Interviewer: The target is a barstar (barnase inhibitor) domain-containing protein from Pseudonocardiaceae: MSAADEQVKAAAEAAFARGAYPHLVNSRPTVDKASTLTAFAEALSFPDYFGHNLDALYDCLTDLSWLPPGEHVLIWPGSDALRKAEPKTYLAIRSVLSDAQRALGPSGRSAGSWRLTVVLPDA

The starting binder is a nanobody: DVQLVESGGGLVQAGGSLRVSCAASGRTDEISFMGWFRQAPGKEREFVAAIEGKYEIKYYADSVKGRFTISRDSAKNTVYLQMNSLKPEDTAVYYCAASEKSPLAGLRRAEGQDYWGQGTQVTVSS

This is the structural model for those sequences.
């Protein structure tokens, strides 16, 4: 098991142990914009109205209302594949993830708050 | 379609050990999570443990952590729950459960599971 695989396992187990909800982006290889957006939609069960573009990704990542309230931990083990295949797309998606995490970052809010944590093993 | 068959339940004295098994058949290539729930009389099904197939990520309820170990034999499509240091409050029907996709935040919830076995009784006497 690689160091990256151990990081995925540790992140998911730690999230579960603290009562958070781990989500792995692992339904398919993330090798272009379309496959990556689909993998994110599947990992977080985006609603049918998801528009499959970066603005729609940001909107869904900062909403999360179809999921239970609490901390959602999004783990993307295959991010390096996108970085190698489409580096500009990778940076754009990284920016959306960073912005969404800041928008839903830890606020210390009570129950009923949605929070997003993004984990990029060996990013 | 996926079918789950549990085995290995029984009667055991407190402090003892028991291993239950869940064999999966059918379209098992679509299963992302397998695990165990249990239901004591008059209670709702509660999460016990689960294993994620690709990374072998293991999840445990706080009440069983350190005493129970979940494992998988992928060659046989079988998941095991090794139960050590059993207590009378572990007495329940143990159900195997599986999910096709990451069940979102529903991994701990019975409603998040796509497939269920028929259950196997575990009884821990004092």
């Amino acid at each position: 098991m690689s160091a990256a695989d151990e990081q995925v396992k540790a992140a998911a187990e730690a999230a579960f142990a603290r009562g958070a909800y781990p989500h792995l982006v692992n339904s398919r290889p993330t090798v272009d914009k379309a496959s990556t957006l689909t993998a994110f939609a599947e990992a977080l069960s985006f609603p049918d109205y998801f528009g499959h573009n970066l603005d729609a990704l940001y909107d869904c990542l900062t909403d999360l209302s179809w999921l239970p309230p609490g901390e959602h931990v999004l783990i993307w083990p295959g991010s390096d594949a996108l970085r190698k295949a489409e580096p500009k797309t990778y940076l754009a998606i990284r920016s959306v993830l960073s912005d969404a995490q800041r928008a839903l970052g830890p606020s210390g809010r009570s129950a009923g708050s949605w929070r997003l944590t993004v984990v990029l093993p060996d990013a | 379609d996926v079918q789950l068959v549990e085995s290995g339940g029984g009667l055991v004295q407190a402090g003892g050990s028991l291993r239950v098994s869940c064999a999966a058949s059918g379209r098992t290539d679509e299963i992302s999570f397998m695990g165990w729930f249990r239901q004591a009389p008059g209670k709702e099904r509660e999460f016990v443990a689960a294993i994620e197939g690709k990374y072998e990520i293991k999840y445990y309820a706080d009440s069983v952590k350190g005493r129970f170990t979940i494992s998988r034999d992928s060659a046989k499509n079988t998941v095991y729950l090794q139960m050590n240091s059993l207590k009378p409050e572990d007495t329940a029907v143990y159900y195997c459960a599986a999910s096709e996709k990451s069940p979102l935040a529903g991994l701990r919830r019975a409603e998040g599971q796509d497939y269920w076995g028929q259950g196997t009784q575990v009884t821990v006497s004092s």

How does it sit?

Designer: Numbering each chain sequentially, binder CDR2 residues Y55, I57 and Y59 lie along the target's D5 to F16 helix and a neighbouring strand. Binder F47, Y59, L107 and R108 surround target F16, while CDR3 also reaches target Y21, S45 and P68. These structures are predictions, and every binding outcome is inferred from them, not measured.

Interviewer: Take the binder swaps Y59W+S102D. Y59 touches target A12, F16 and P22; S102 has no steady partner.

Designer: Predicted affinity rises, making this the baseline. The pose shifts: W59 keeps only F16, D102 grazes target N26, and binder I57 and L104 reach F16 as F47 leaves it. Either swap could be responsible.

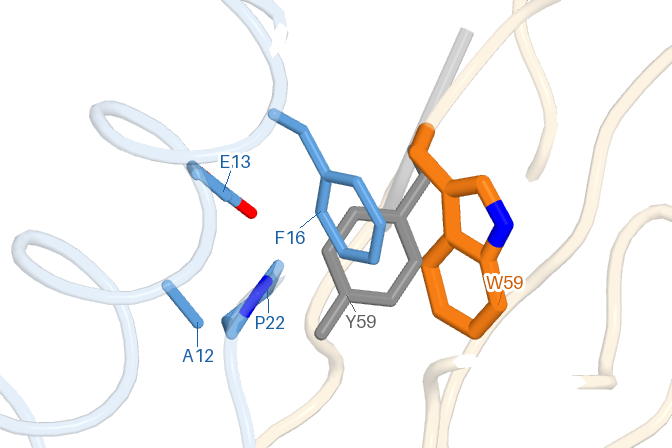
Y59W, old side chain gray and new orange, with target A12, E13, F16 and P22 in blue. These views use one predicted model apiece and draw its polar contacts as dashes; the text goes by what most predictions agree on, which may be fewer bonds.

Interviewer: What about E56D+W59Y+R108T? E56 makes a backbone hydrogen bond to target K9; W59 rests on target F16, which R108 brushes.

Designer: Predicted affinity falls sharply. No reliable pose emerges, so contacts cannot explain why.

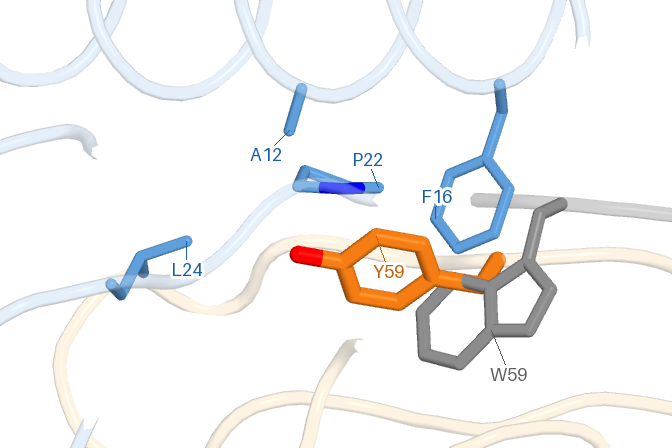
W59Y with target A12, F16, P22 and L24.

Interviewer: And P103Y+R108F? The old residues only graze target A43 and F16, respectively.

Designer: A steep fall in predicted affinity, with no convincing placement. Two added aromatics may crowd CDR3, or losing proline may loosen it.

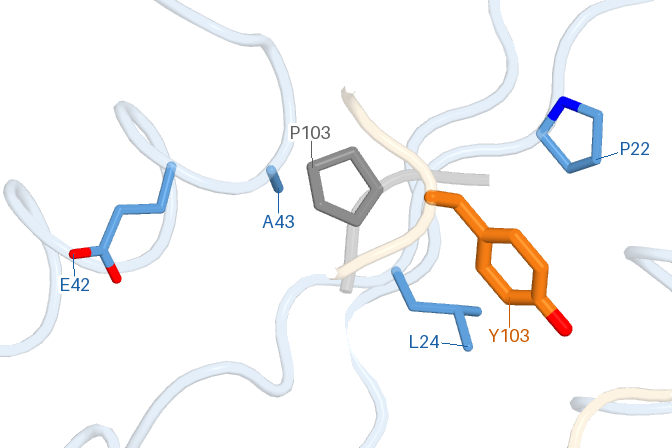
P103Y laid onto the earlier pose, with target P22, L24, E42 and A43.

Interviewer: W59Y+L104H+A105Y? W59 touches target F16, L104 covers target F16, P22 and L24, and A105 skims target P22 and H23.

Designer: Predicted affinity holds about level, so the baseline stays. In a shifted pose, H104 hydrogen-bonds to P22's backbone and Y105 spreads over target Y21, H23, S45, L67 and P68. Losses elsewhere, including binder E56's bond, may offset this.

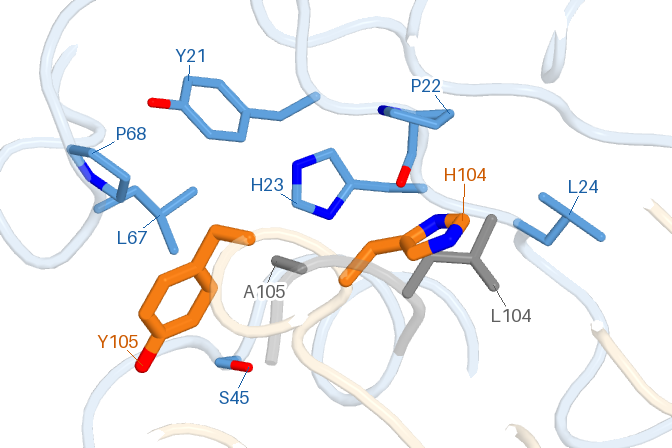
L104H+A105Y with target Y21, P22, H23, S45 and P68.

Interviewer: K58R+W59Y+L104H? K58 has a backbone hydrogen bond to target E13; W59 and L104 share target F16.

Designer: Predicted affinity rises, and this mutant becomes the baseline. The pose moves, returning Y59 to target A12 and P22, and binder F47 to F16. H104 meets target H23 and hydrogen-bonds to target A43's backbone. A ring that both packs and bonds plausibly suits this partly polar patch, though its contribution isn't isolated.

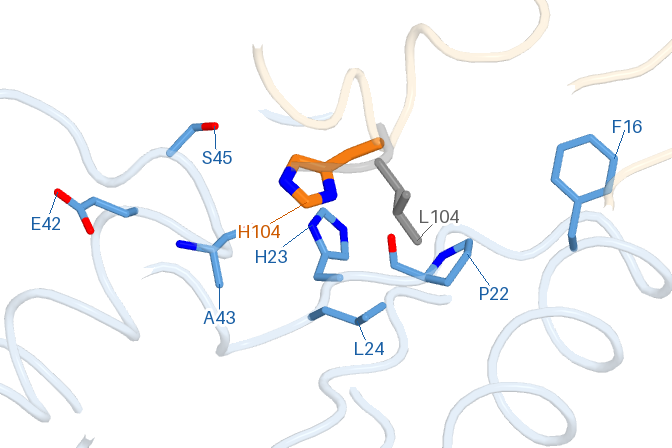
L104H with target F16, P22, H23, L24 and A43.

Interviewer: R58Q+H104N+R108V? R58's backbone bonds to target E13, H104 holds target H23 and A43, and R108 lies against target F16, bonding to its backbone.

Designer: Predicted affinity is essentially unchanged, and the baseline stands. Q58 keeps the backbone bond, N104 touches H23, and V108 touches F16. The hydrogen bonds to A43 and F16 seem dispensable in this combination.

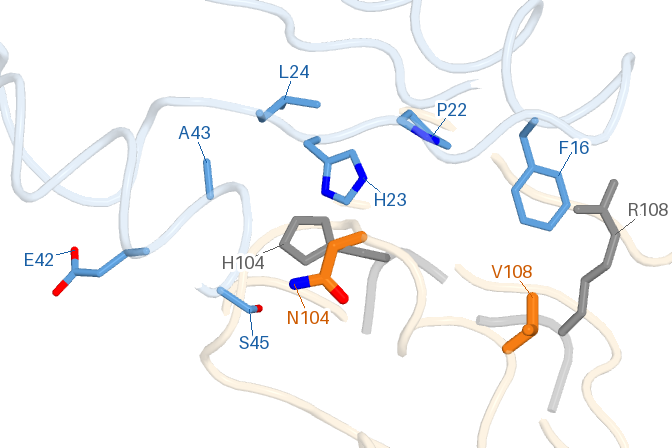
H104N+R108V with target F16, H23 and A43.

Interviewer: Consider K54Q+Y55G. K54 has no regular contact, while Y55 nestles against target D5, V8, L24 and P77.

Designer: Predicted affinity falls a long way, and no dependable pose remains. Glycine probably leaves the tyrosine's patch empty and makes CDR2 floppier.

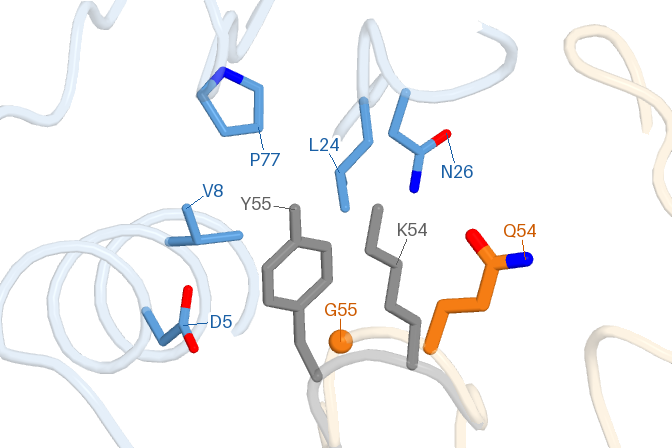
K54Q+Y55G laid onto the earlier pose, with target D5, V8, L24 and P77.

Interviewer: Y59S+L107K+R108F? All three old residues touch target F16.

Designer: There is a large fall in predicted affinity, without a settled pose. Removing a ring and introducing a charge likely spoils the hydrophobic enclosure around F16.

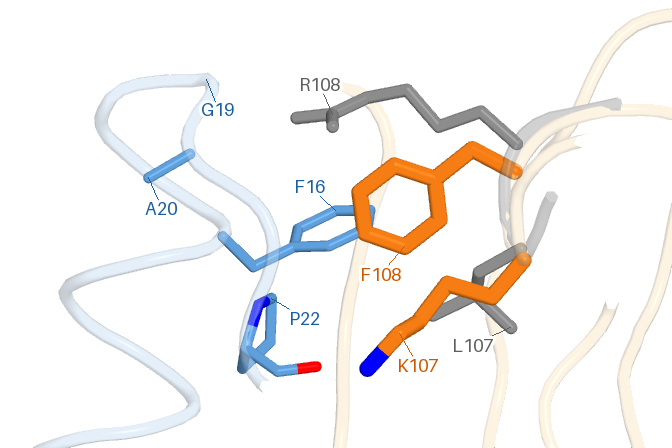
L107K+R108F laid onto the earlier pose, with target F16, G19, A20 and P22.

Interviewer: R58N+L107F? R58 bonds to target E13 and sits near the like charge of target K9; L107 leans on target F16.

Designer: Predicted affinity falls. Yet N58 retains the backbone bond, F107 still meets F16, and contacts appear elsewhere. That doesn't explain the loss; perhaps phenylalanine fits less comfortably than leucine.

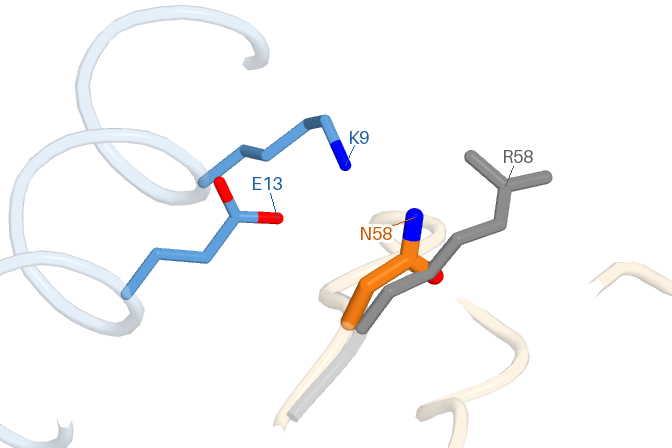
R58N with target K9 and E13.

Interviewer: How does Y55I+Y59F+R108H fare? Y55 spans target D5, V8, L24 and P77; the others flank target F16.

Designer: Predicted affinity falls heavily. F59 preserves tyrosine's contacts and H108 stays on F16, but I55 reaches only target D5, V8 and K9. Hydrogen bonds from binder positions 58, 104 and 108 also vanish. Isoleucine may be too short to bridge helix and strand.

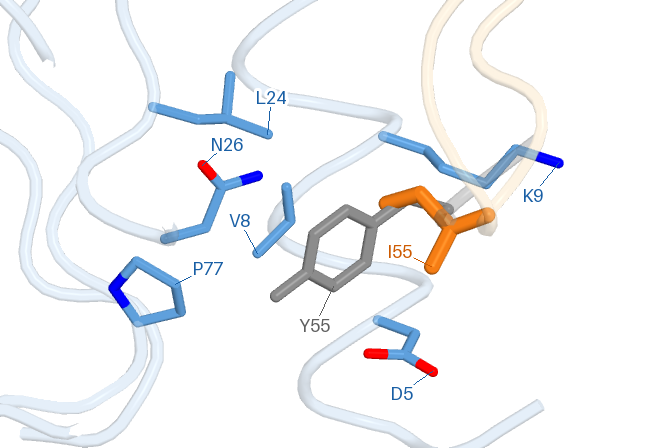
Y55I with target D5, V8, K9, L24 and P77.

Interviewer: Y59W+D102G+R108K? Y59 and R108 contact target F16, and D102 lightly touches target L24.

Designer: Predicted affinity falls steeply, leaving no trustworthy pose. Tryptophan was acceptable earlier, so glycine's flexibility or the combination may be responsible.

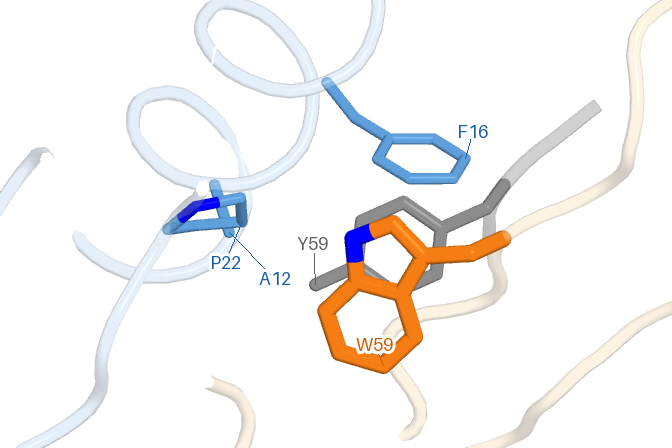
Y59W with target A12, F16 and P22.

Interviewer: Y55V+Y59N+R108N? The tyrosines cover the target's helix and strand, and R108 bonds to target F16's backbone.

Designer: This mutant falls far below the baseline in predicted affinity, and its placement is uncertain. Smaller side chains probably cannot replace two broad aromatic faces.

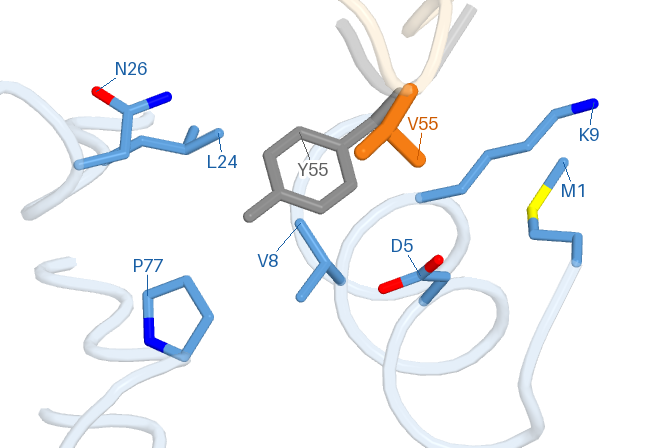
Y55V laid onto the earlier pose, with target D5, V8, L24 and P77.

Interviewer: Y55A+Y59A+L107T? Y55 sits by target V8 and L24, the other two on target F16.

Designer: Again predicted affinity falls greatly, with no clear pose. Stripping so much nonpolar surface is the likely cause.

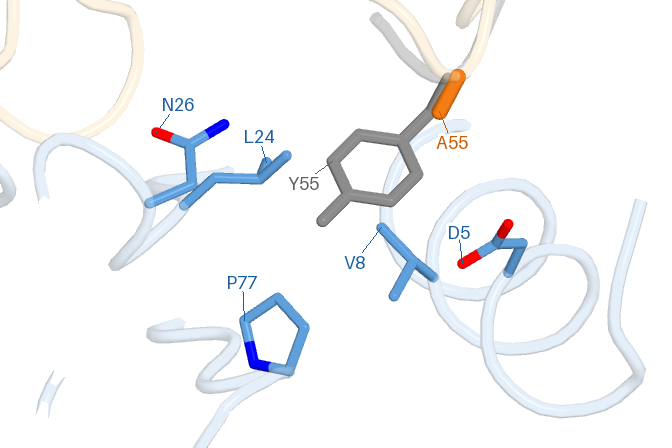
Y55A laid onto the earlier pose, with target D5, V8, L24 and P77.

Interviewer: K54R+Y59K+D102S? K54 lacks a steady partner, Y59 covers target A12, F16 and P22, and D102 grazes target L24.

Designer: Predicted affinity takes a big fall. R54 gains a salt bridge to target D5, but K59 keeps only F16, which binder F47 loses. The ion pair apparently cannot compensate for poorer packing.

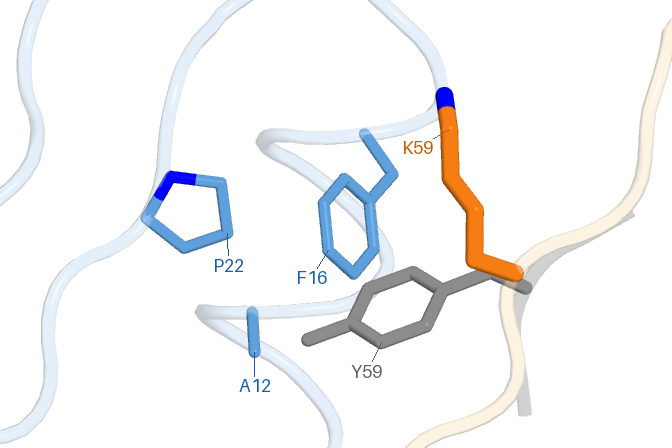
Y59K with target A12, F16 and P22.

Interviewer: K54Q+A105L+L107S? K54 is unengaged, A105 meets target Y21 and P68, and L107 meets target F16.

Designer: Predicted affinity falls sharply. Q54 reaches target S27 and L105 keeps alanine's partners, but S107 loses F16. A small polar residue probably leaves that ring partly uncovered.

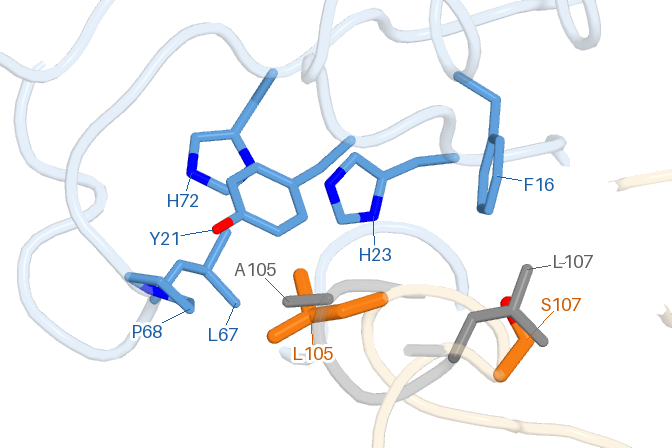
A105L+L107S with target F16, Y21 and P68.

Interviewer: K54R+E56D+R108T? K54 has no stable contact, E56 brushes target K9 and E13, and R108 both touches and bonds to target F16.

Designer: Predicted affinity rises, giving a new baseline. R54 skims target N26, T108 stays against F16, and D56 makes a salt bridge and a backbone hydrogen bond with K9. The shorter acid may position its charge better. However, E56D and R108T also appeared in a mutant that fared far worse, so context seems to matter.

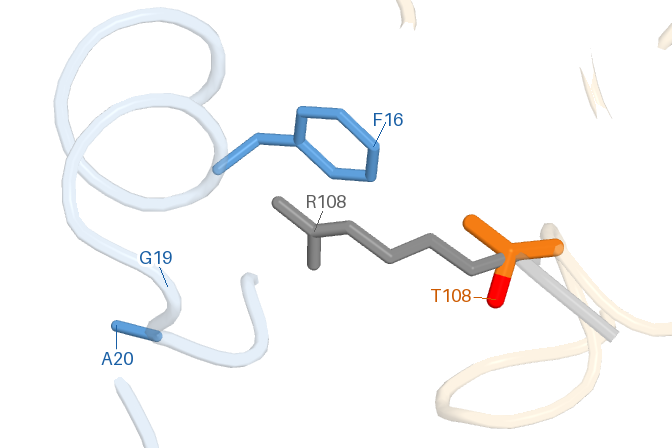
R108T with target F16, G19 and A20.

Interviewer: Which design comes out best overall?

Designer: That one, carrying K54R+E56D+K58R+S102D+L104H+R108T relative to the start. Its predicted affinity is far higher, and its interface is modelled with confidence: DVQLVESGGGLVQAGGSLRVSCAASGRTDEISFMGWFRQAPGKEREFVAAIEGRYDIRYYADSVKGRFTISRDSAKNTVYLQMNSLKPEDTAVYYCAASEKDPHAGLTRAEGQDYWGQGTQVTVSS

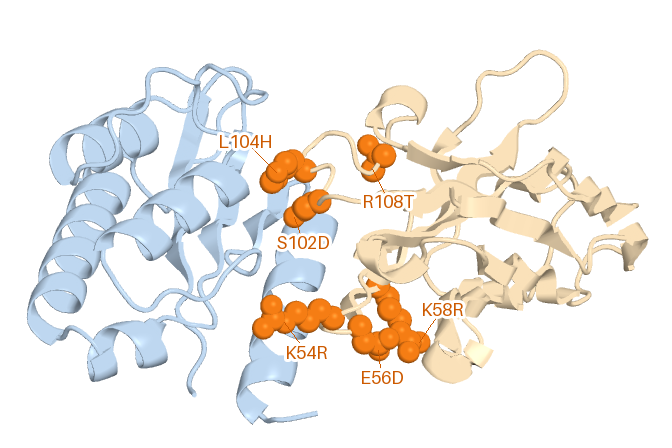
The final complex, target pale blue and binder pale orange, with side chains that differ from the start as orange spheres.

Interviewer: So what does this target want from a binder?

Designer: The predictions favor a hydrophobic collar around target F16, formed by binder F47, Y59 and L107, with binder Y55 and I57 continuing along the helix. Around that core, they favor binder D56 paired with target K9, a backbone bond from position 58 to target E13, histidine at 104 beside target H23 and A43, and alanine at 105 against target Y21 and P68. Position 108 can touch F16 with arginine, valine or threonine, depending on the other swaps.

Because swaps came in groups, individual roles remain inferences. Still, every mutant that shrinks Y55, removes the aromatic ring at 59, or makes 107 polar loses heavily in predicted affinity. Avoid those changes, even when they come with a new contact at the rim.